The target was the anti-sigma factor antagonist from Salinispora arenicola.

Target sequence: MGKRGDRFYIEVSERGRVVDVRATGEVDIATVGALRSVLWAAPADSVLRLDLTGVRVLSAAGVRALVAAHLRLRAGGGELVLVRPGPTVARVLRATGLHRVVRVVTDAPDPIADRALIAA

Starting nanobody, numbered sequentially along the chain: QVQLVESGGGSVQAGGSLRLSCAASGYTDSILLMAWFRQAPGKGDERVAVIYPGFDLTNYADSVKGRFTISQDNAKNTVYLQMNSLKPEDTALYYCASISDDDFDPDNWNWGQGTQVTVSS

Structure prediction before any mutation:
Amino acid sequence: MGKRGDRFYIEVSERGRVVDVRATGEVDIATVGALRSVLWAAPADSVLRLDLTGVRVLSAAGVRALVAAHLRLRAGGGELVLVRPGPTVARVLRATGLHRVVRVVTDAPDPIADRALIAA
Amino acid sequence: QVQLVESGGGSVQAGGSLRLSCAASGYTDSILLMAWFRQAPGKGDERVAVIYPGFDLTNYADSVKGRFTISQDNAKNTVYLQMNSLKPEDTALYYCASISDDDFDPDNWNWGQGTQVTVSS
């Protein structure tokens, strides 16, 4: 019972115009509301760095939330940056083409986003 | 559950223009994104343009950026690919594809059957 309520959580840290968000768990229709709320709370002129290291699943609902946040931040003069997507999430970003419109940064020299662009 | 039908292909001289259409039918409210792909003779598939219905967002392959424009109608049942400044290397079978959110699988696209574009010098 309680274990299903813990399948997704978010940590937020704000320093100046940079908002660091770390998401952990699965992003799907049941959990995306929490992510969306955090992304919308960030000032539209902020650089929002979304750390995806702990995200195991990124569903269509998650993709839609990232697209919406990207457009909002871009319109406000800010930016959405995706940080350290694991292999499963990186595959979703590549398949949906989101890697070509949102900046993706890796922790180590792992140019998944760059390789996806070259291979496309 | 989503059917895609392409039209508008044909032959044109280099420097010319064509507009491709992709009519979507069936369960279209669940479409997350639509894309145009092309397959040139002896080459693999290339995704040339993507549109996210319901958002004002598109992206393009570097090979077509500045020359091709993807767009959609107000009902979002038809997606277009406006191809300008066409080159012989744009010769390919062009086909429309979609990913739906109701059985989301990033490896499982819905494909049209394609429309041929031939660009001669």

All structures and binding effects described here were computed, and none has been tested by experiment.

## Design 1: Y52F

Y52F in CDR2 improved predicted binding over the starting nanobody. The binder's Tyr52 had touched target Thr96 and hydrogen-bonded to the backbone of Thr96 and Leu98. Phe52 gave up those bonds but lay against target Val67, Thr96 and Leu98, suggesting that this largely nonpolar patch suited a ring without a hydroxyl. Elsewhere, target Arg100 lost its bonds to binder Tyr60 and Asp62, along with a like-charged neighbour, binder Lys65. This design became the parent.

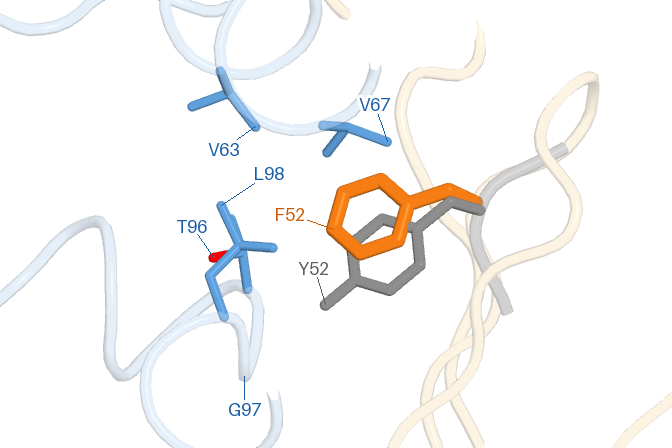
Y52F with target Val67, Thr96 and Leu98, showing the old side chain in gray, the new one in orange and target residues in blue. These views use one predicted model apiece and draw its polar contacts as dashes; the text goes by what most predictions agree on, which may be fewer bonds.

## Design 2: L57I

With L57I in CDR2, the modelled interaction got much weaker. Leucine had reached target Val67, His70, Leu71 and Val101, whereas isoleucine kept only Leu71 and Val101. Isoleucine branches closer to the backbone, which probably fitted this helical surface less well. A regained salt bridge from binder Asp62 to target Arg100 did not compensate.

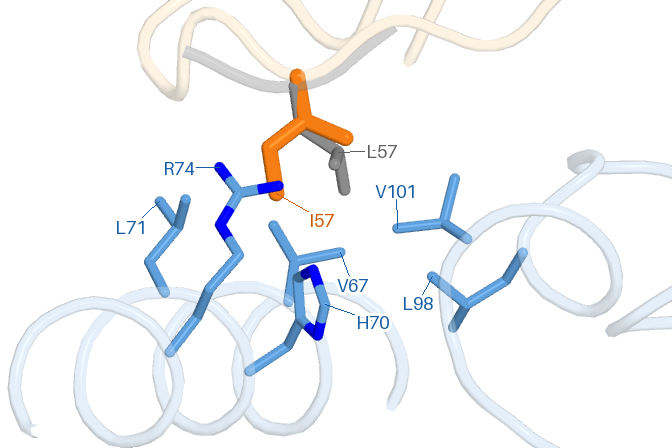
L57I with target Val67, His70, Leu71 and Val101.

## Design 3: F104L

F104L in CDR3 greatly reduced predicted binding. Leucine touched target Ser59, Ala60 and Val92, just as phenylalanine had, so the contacts did not explain the drop. A flat ring may have covered this surface more closely than a branched chain.

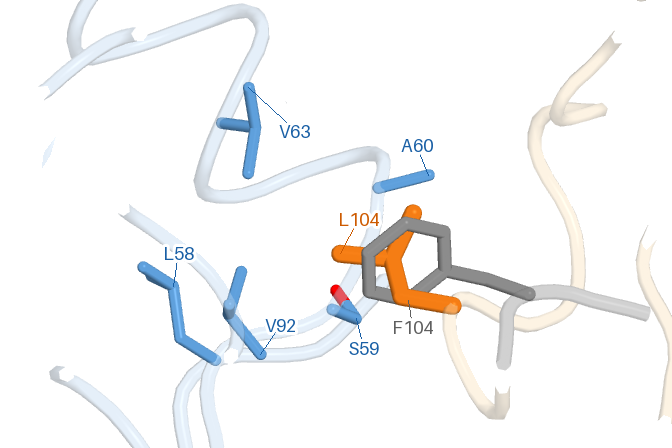
F104L with target Ser59, Ala60 and Val92.

## Design 4: F52V

Predicted binding was sharply reduced by F52V. The parent's ring had spanned target Val67, Thr96 and Leu98, but the valine variant could not be placed reliably on the target, leaving its contacts unknown. Valine was plausibly too short to fill the same space.

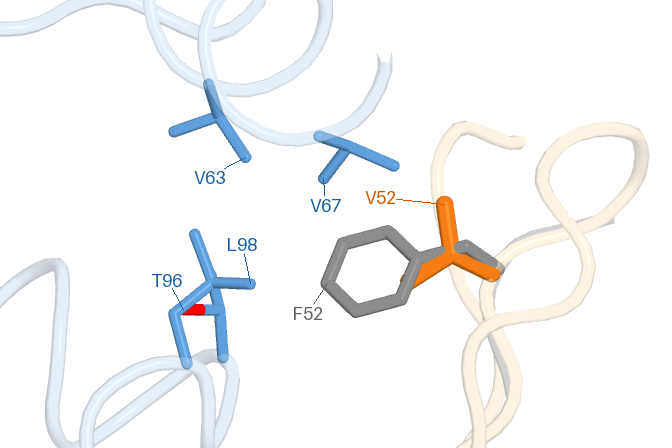
F52V laid onto the parent's pose, with target Val67, Thr96 and Leu98.

## Design 5: D107G

D107G in CDR3 made the modelled interaction weaker. Aspartate had formed a salt bridge with target Arg91, which glycine only grazed. Binder Pro106 gained contact with that arginine, but apparently could not make up for the missing charge or the greater flexibility that glycine allows.

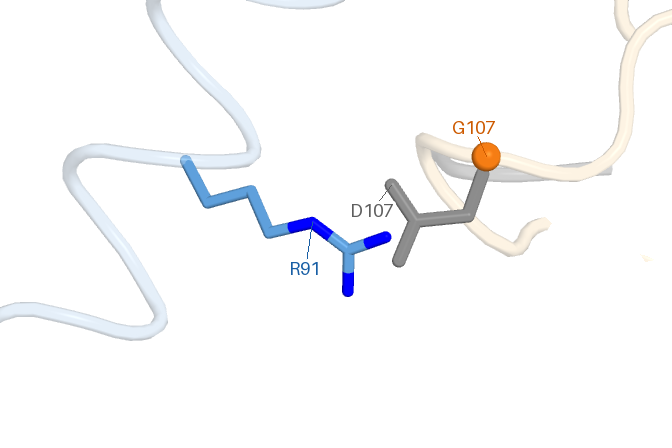
D107G with target Arg91.

## Design 6: L32Q

The CDR1 substitution L32Q left predicted binding greatly reduced. Leucine had rested against target Ala60, Val63 and Arg64. Glutamine lost Val63 and hydrogen-bonded to Arg64 through both its side chain and its backbone. That arginine also gained a backbone hydrogen bond from binder Pro53, but lost one from Ile31 and its salt bridge with binder Asp101. The new polar bonds seemed a poor exchange for leucine's nonpolar fit.

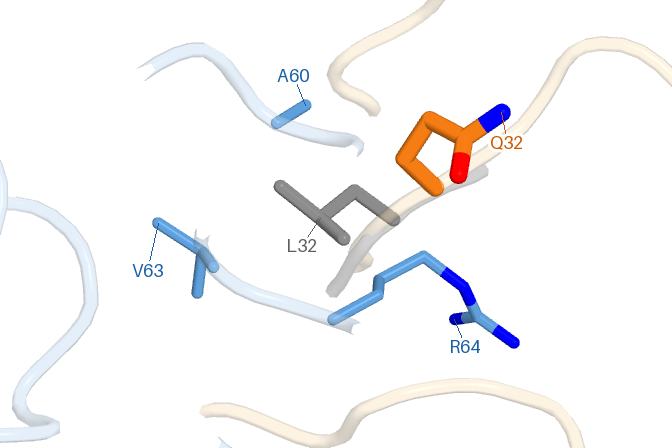
L32Q with target Ala60, Val63 and Arg64.

## Design 7: F104M

The modelled interaction got weaker with F104M. Methionine preserved the contacts with target Ser59, Ala60 and Val92, so these again left the loss unexplained. Its flexible chain may have imitated the ring better than leucine did, though still imperfectly.

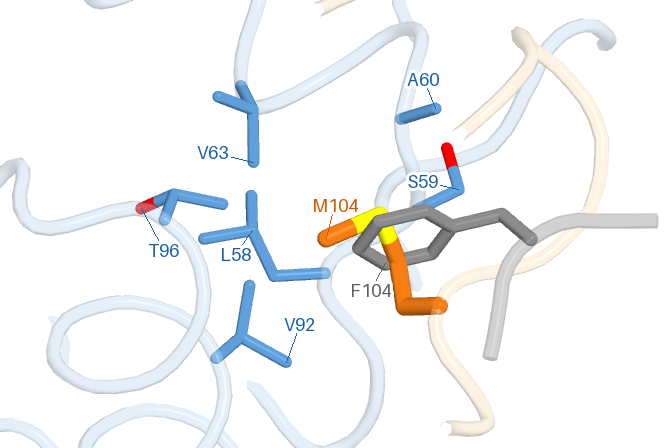
F104M with target Ser59, Ala60, Val92 and Thr96.

## Design 8: L33Q

L33Q in CDR1 made the modelled interaction far weaker. Glutamine kept leucine's contact with target Thr96 and added a hydrogen bond to its backbone, while binder Asn59 lost its bond to the backbone of target Gly97. Burying an amide means stripping away its water, and that cost may have exceeded what the new bond returned.

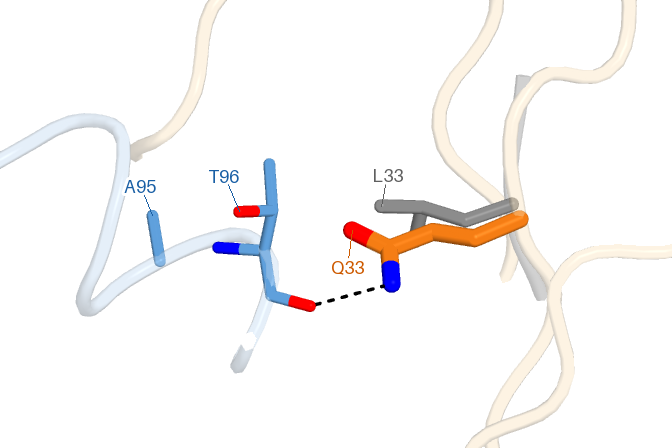
L33Q with target Ala95 and Thr96.

## Design 9: G54E

Predicted binding was improved by G54E in CDR2. Glycine had made no consistent contact with the target, whereas glutamate formed a salt bridge with target Arg64. The gain probably came from adding a complementary charge without giving up an existing contact. The new parent carried Y52F+G54E.

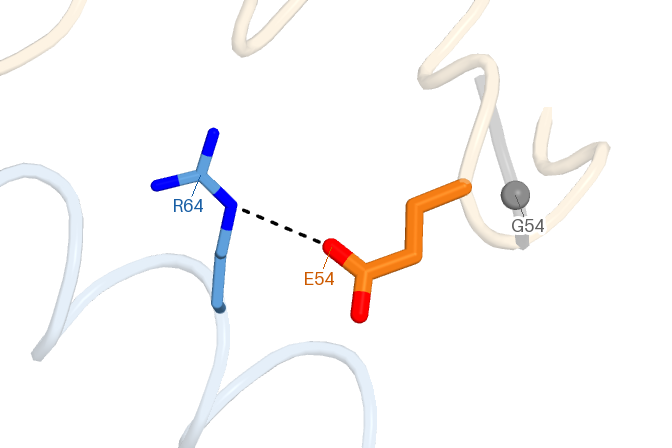
G54E with target Arg64.

## Design 10: D29G

D29G in CDR1 left predicted binding essentially unchanged. Neither aspartate nor glycine engaged the target consistently, which likely explained the tolerance. Contacts shifted elsewhere, with binder Pro106 reaching target Val92 and binder Phe104 leaving target Thr96, but to no clear net effect. The substitution was not kept.

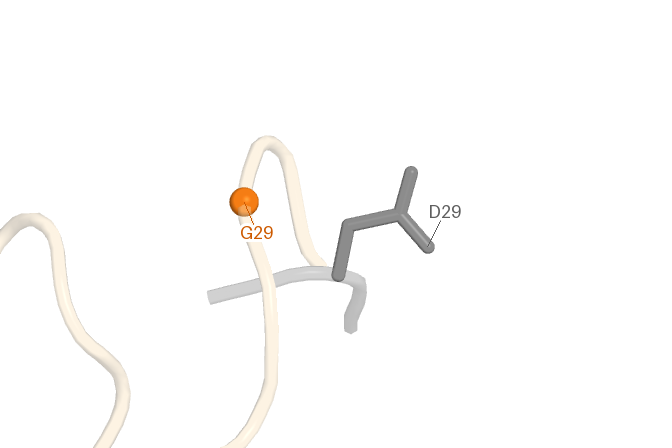
D29G, with no target residue close enough to be drawn.

## Design 11: F104Y

F104Y reduced predicted binding. In this parent, phenylalanine had covered target Ser59, Ala60, Val92 and Thr96, but tyrosine only brushed Ala60. Binder Asp102 also lost its hydrogen bond to the backbone of Ala60. The extra hydroxyl may have been hard to accommodate, so an aromatic ring alone seemed insufficient.

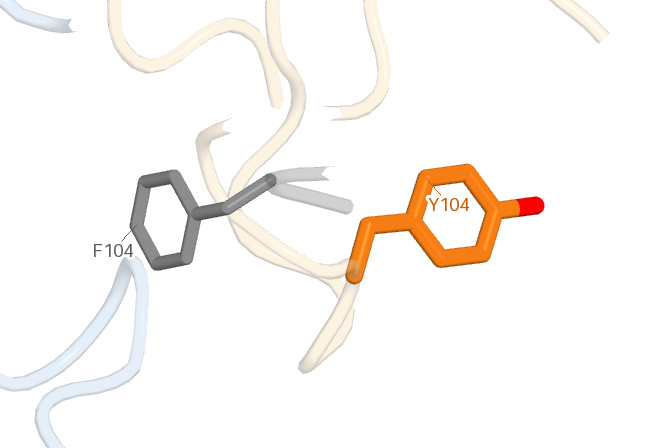
F104Y with the parent laid onto the new pose and no target residue close enough to be drawn.

## Design 12: L32V

With L32V, the modelled interaction got much weaker. Valine retained target Ala60 but lost leucine's contacts with Val63 and Arg64, and binder Asn59 lost a hydrogen bond to target Arg100. Since valine is also nonpolar, the result suggested that leucine's length and shape mattered too.

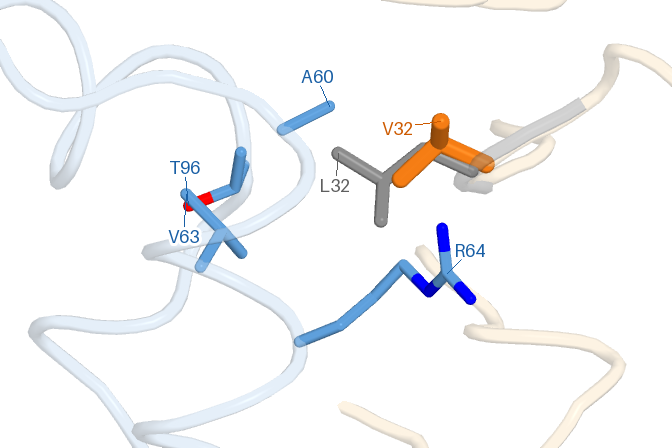
L32V with target Ala60, Val63 and Arg64.

## Design 13: D101W

Predicted binding was reduced by D101W in CDR3. The binder's aspartate had touched target Ala60 and formed a salt bridge with Arg64. Tryptophan lost the bridge and scarcely reached Ala60, while binder Leu32 lost contact with target Val63. The bulky neutral ring appeared to unsettle its neighbours, and a regained bridge from binder Asp107 to target Arg91 did not offset this.

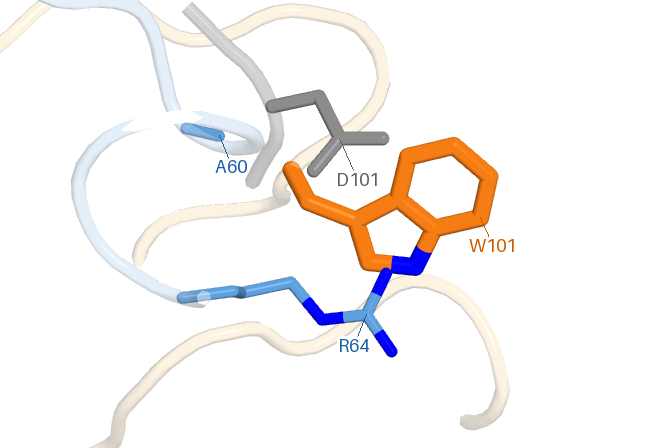
D101W with target Ala60 and Arg64.

## Design 14: L32A

L32A made the modelled interaction weaker. Alanine held none of leucine's contacts with target Ala60, Val63 and Arg64, although binder Arg47 and Val50 gained contact with target Ala95 and Thr96, respectively. The loss was milder than with glutamine or valine, which the contacts at this position did not explain. A small side chain may have let the binder resettle more easily.

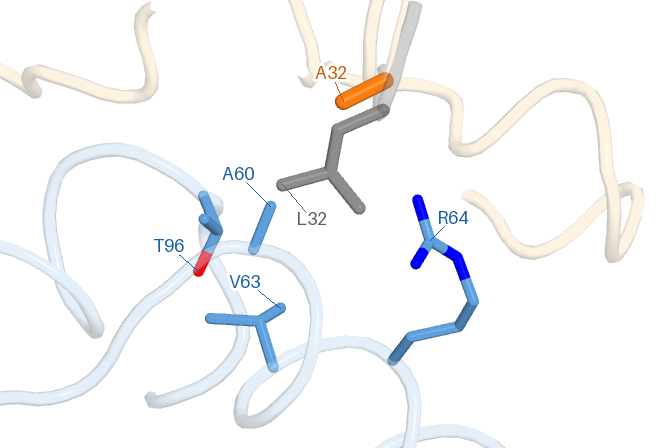
L32A with target Ala60, Val63 and Arg64.

## Design 15: D102S

Predicted binding was about the same with D102S in CDR3. Aspartate had touched target Ser59 and hydrogen-bonded to the backbone of Ala60, while serine had no lasting contact. Either these interactions contributed little or gains elsewhere, such as binder Pro106 meeting target Val92, balanced their loss. The parent kept Asp102.

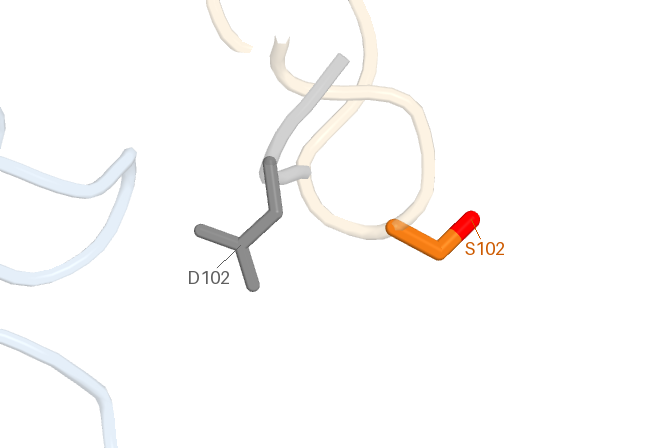
D102S with the parent laid onto the new pose and no target residue close enough to be drawn.

## Design 16: F104S

The modelled interaction got weaker with F104S. Serine only skimmed target Ser59, giving up the ring's contacts with Ala60, Val92 and Thr96. Binder Pro106 picked up target Ser59 and Val92, perhaps softening the loss, but the small polar side chain seemed unable to replace phenylalanine.

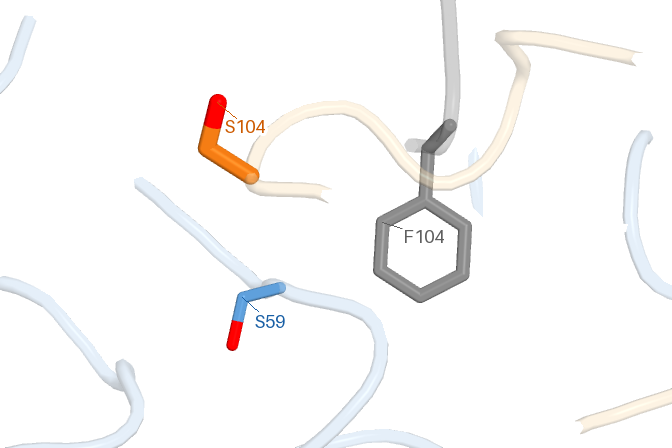
F104S with the parent laid onto the new pose, showing target Ser59.

## Design 17: N59G

N59G in CDR2 reduced predicted binding. The binder's asparagine had touched target Arg100 and Val101 and hydrogen-bonded to Arg100 and the backbone of Gly97. Glycine kept none of this. Binder Asp62 regained its salt bridge with Arg100, and binder Arg47 no longer sat near that like charge, but these changes apparently did not make up for the missing side chain.

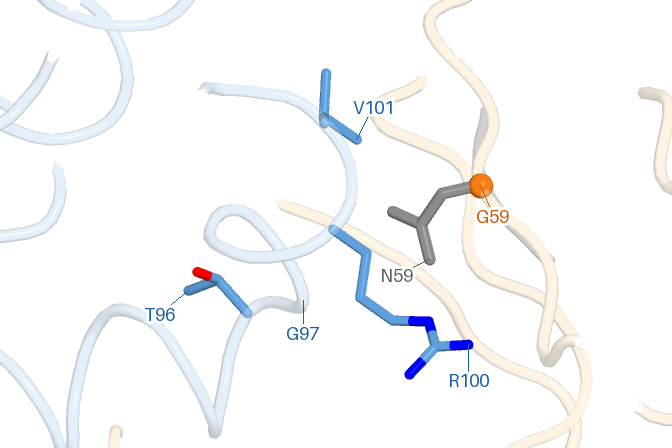
N59G with target Gly97, Arg100 and Val101.

## Design 18: N59D

With N59D, the modelled interaction got stronger. Aspartate, similar in shape to asparagine, kept the contact with target Val101 and traded the hydrogen bonds for a salt bridge with Arg100. Binder Tyr60 and Asp62 also bonded to Arg100, and the like-charge pairing with binder Arg47 disappeared, although binder Asp101 lost its bridge to target Arg64. Because the Asp62 and Arg47 changes had also accompanied glycine, the new negative charge was the likelier source of the gain. The substitution was kept.

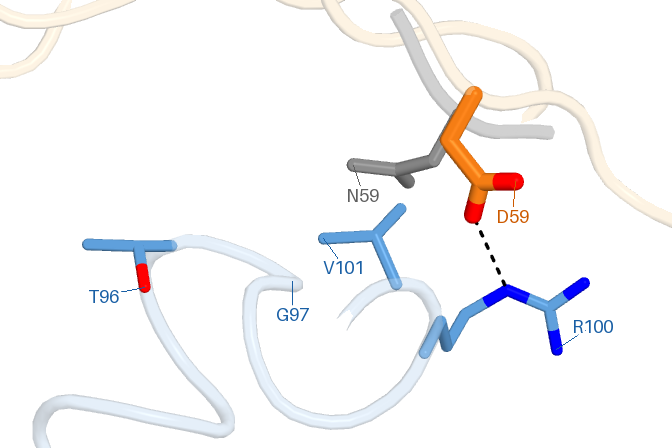
N59D with target Gly97, Arg100 and Val101.

## What the predictions favored

The best design was Y52F+G54E+N59D, whose predicted binding was greatly improved over the start and whose interface was modelled with confidence.

Final sequence: QVQLVESGGGSVQAGGSLRLSCAASGYTDSILLMAWFRQAPGKGDERVAVIFPEFDLTDYADSVKGRFTISQDNAKNTVYLQMNSLKPEDTALYYCASISDDDFDPDNWNWGQGTQVTVSS

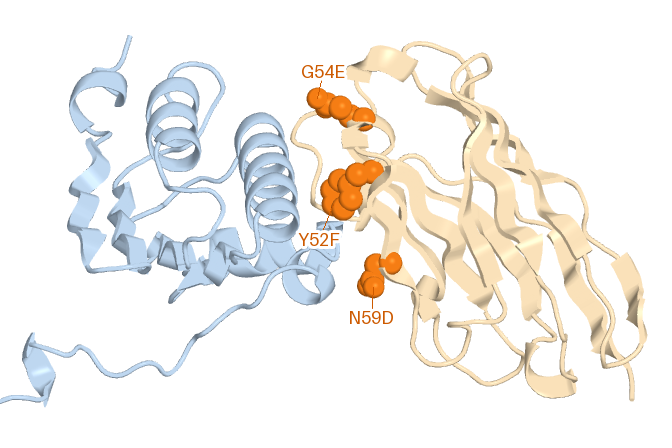
The final complex, with the target in pale blue, the binder in pale orange and the side chains changed from the start as orange spheres.

The predictions favored closely fitted nonpolar side chains on the target's helices. Binder Leu32 covered target Ala60, Val63 and Arg64, and Leu33 met Thr96. Binder Phe52 lay on target Val67 and Thr96, Leu57 on Val67 and Val101, and Phe104 on the patch around Ala60, Val92 and Thr96. Binder Phe55 also contacted target Val67, Ala68 and Leu71, but was never varied.

Around these contacts, the models favored acidic side chains facing the target's arginines: binder Glu54 for Arg64 and binder Asp59 for Arg100. Binder Asp101 and Asp107 also appeared worth keeping, although their salt bridges came and went and were absent from the final model. Binder positions 29 and 102 tolerated the substitutions tried.

The changes to avoid, by these predictions, were glutamine in place of Leu32 or Leu33, even when it added hydrogen bonds, a shorter side chain at 32 or 52, and glycine at 59. Even conservative swaps such as L57I and F104Y reduced predicted binding, suggesting that this target called for the right shape as well as the right chemistry.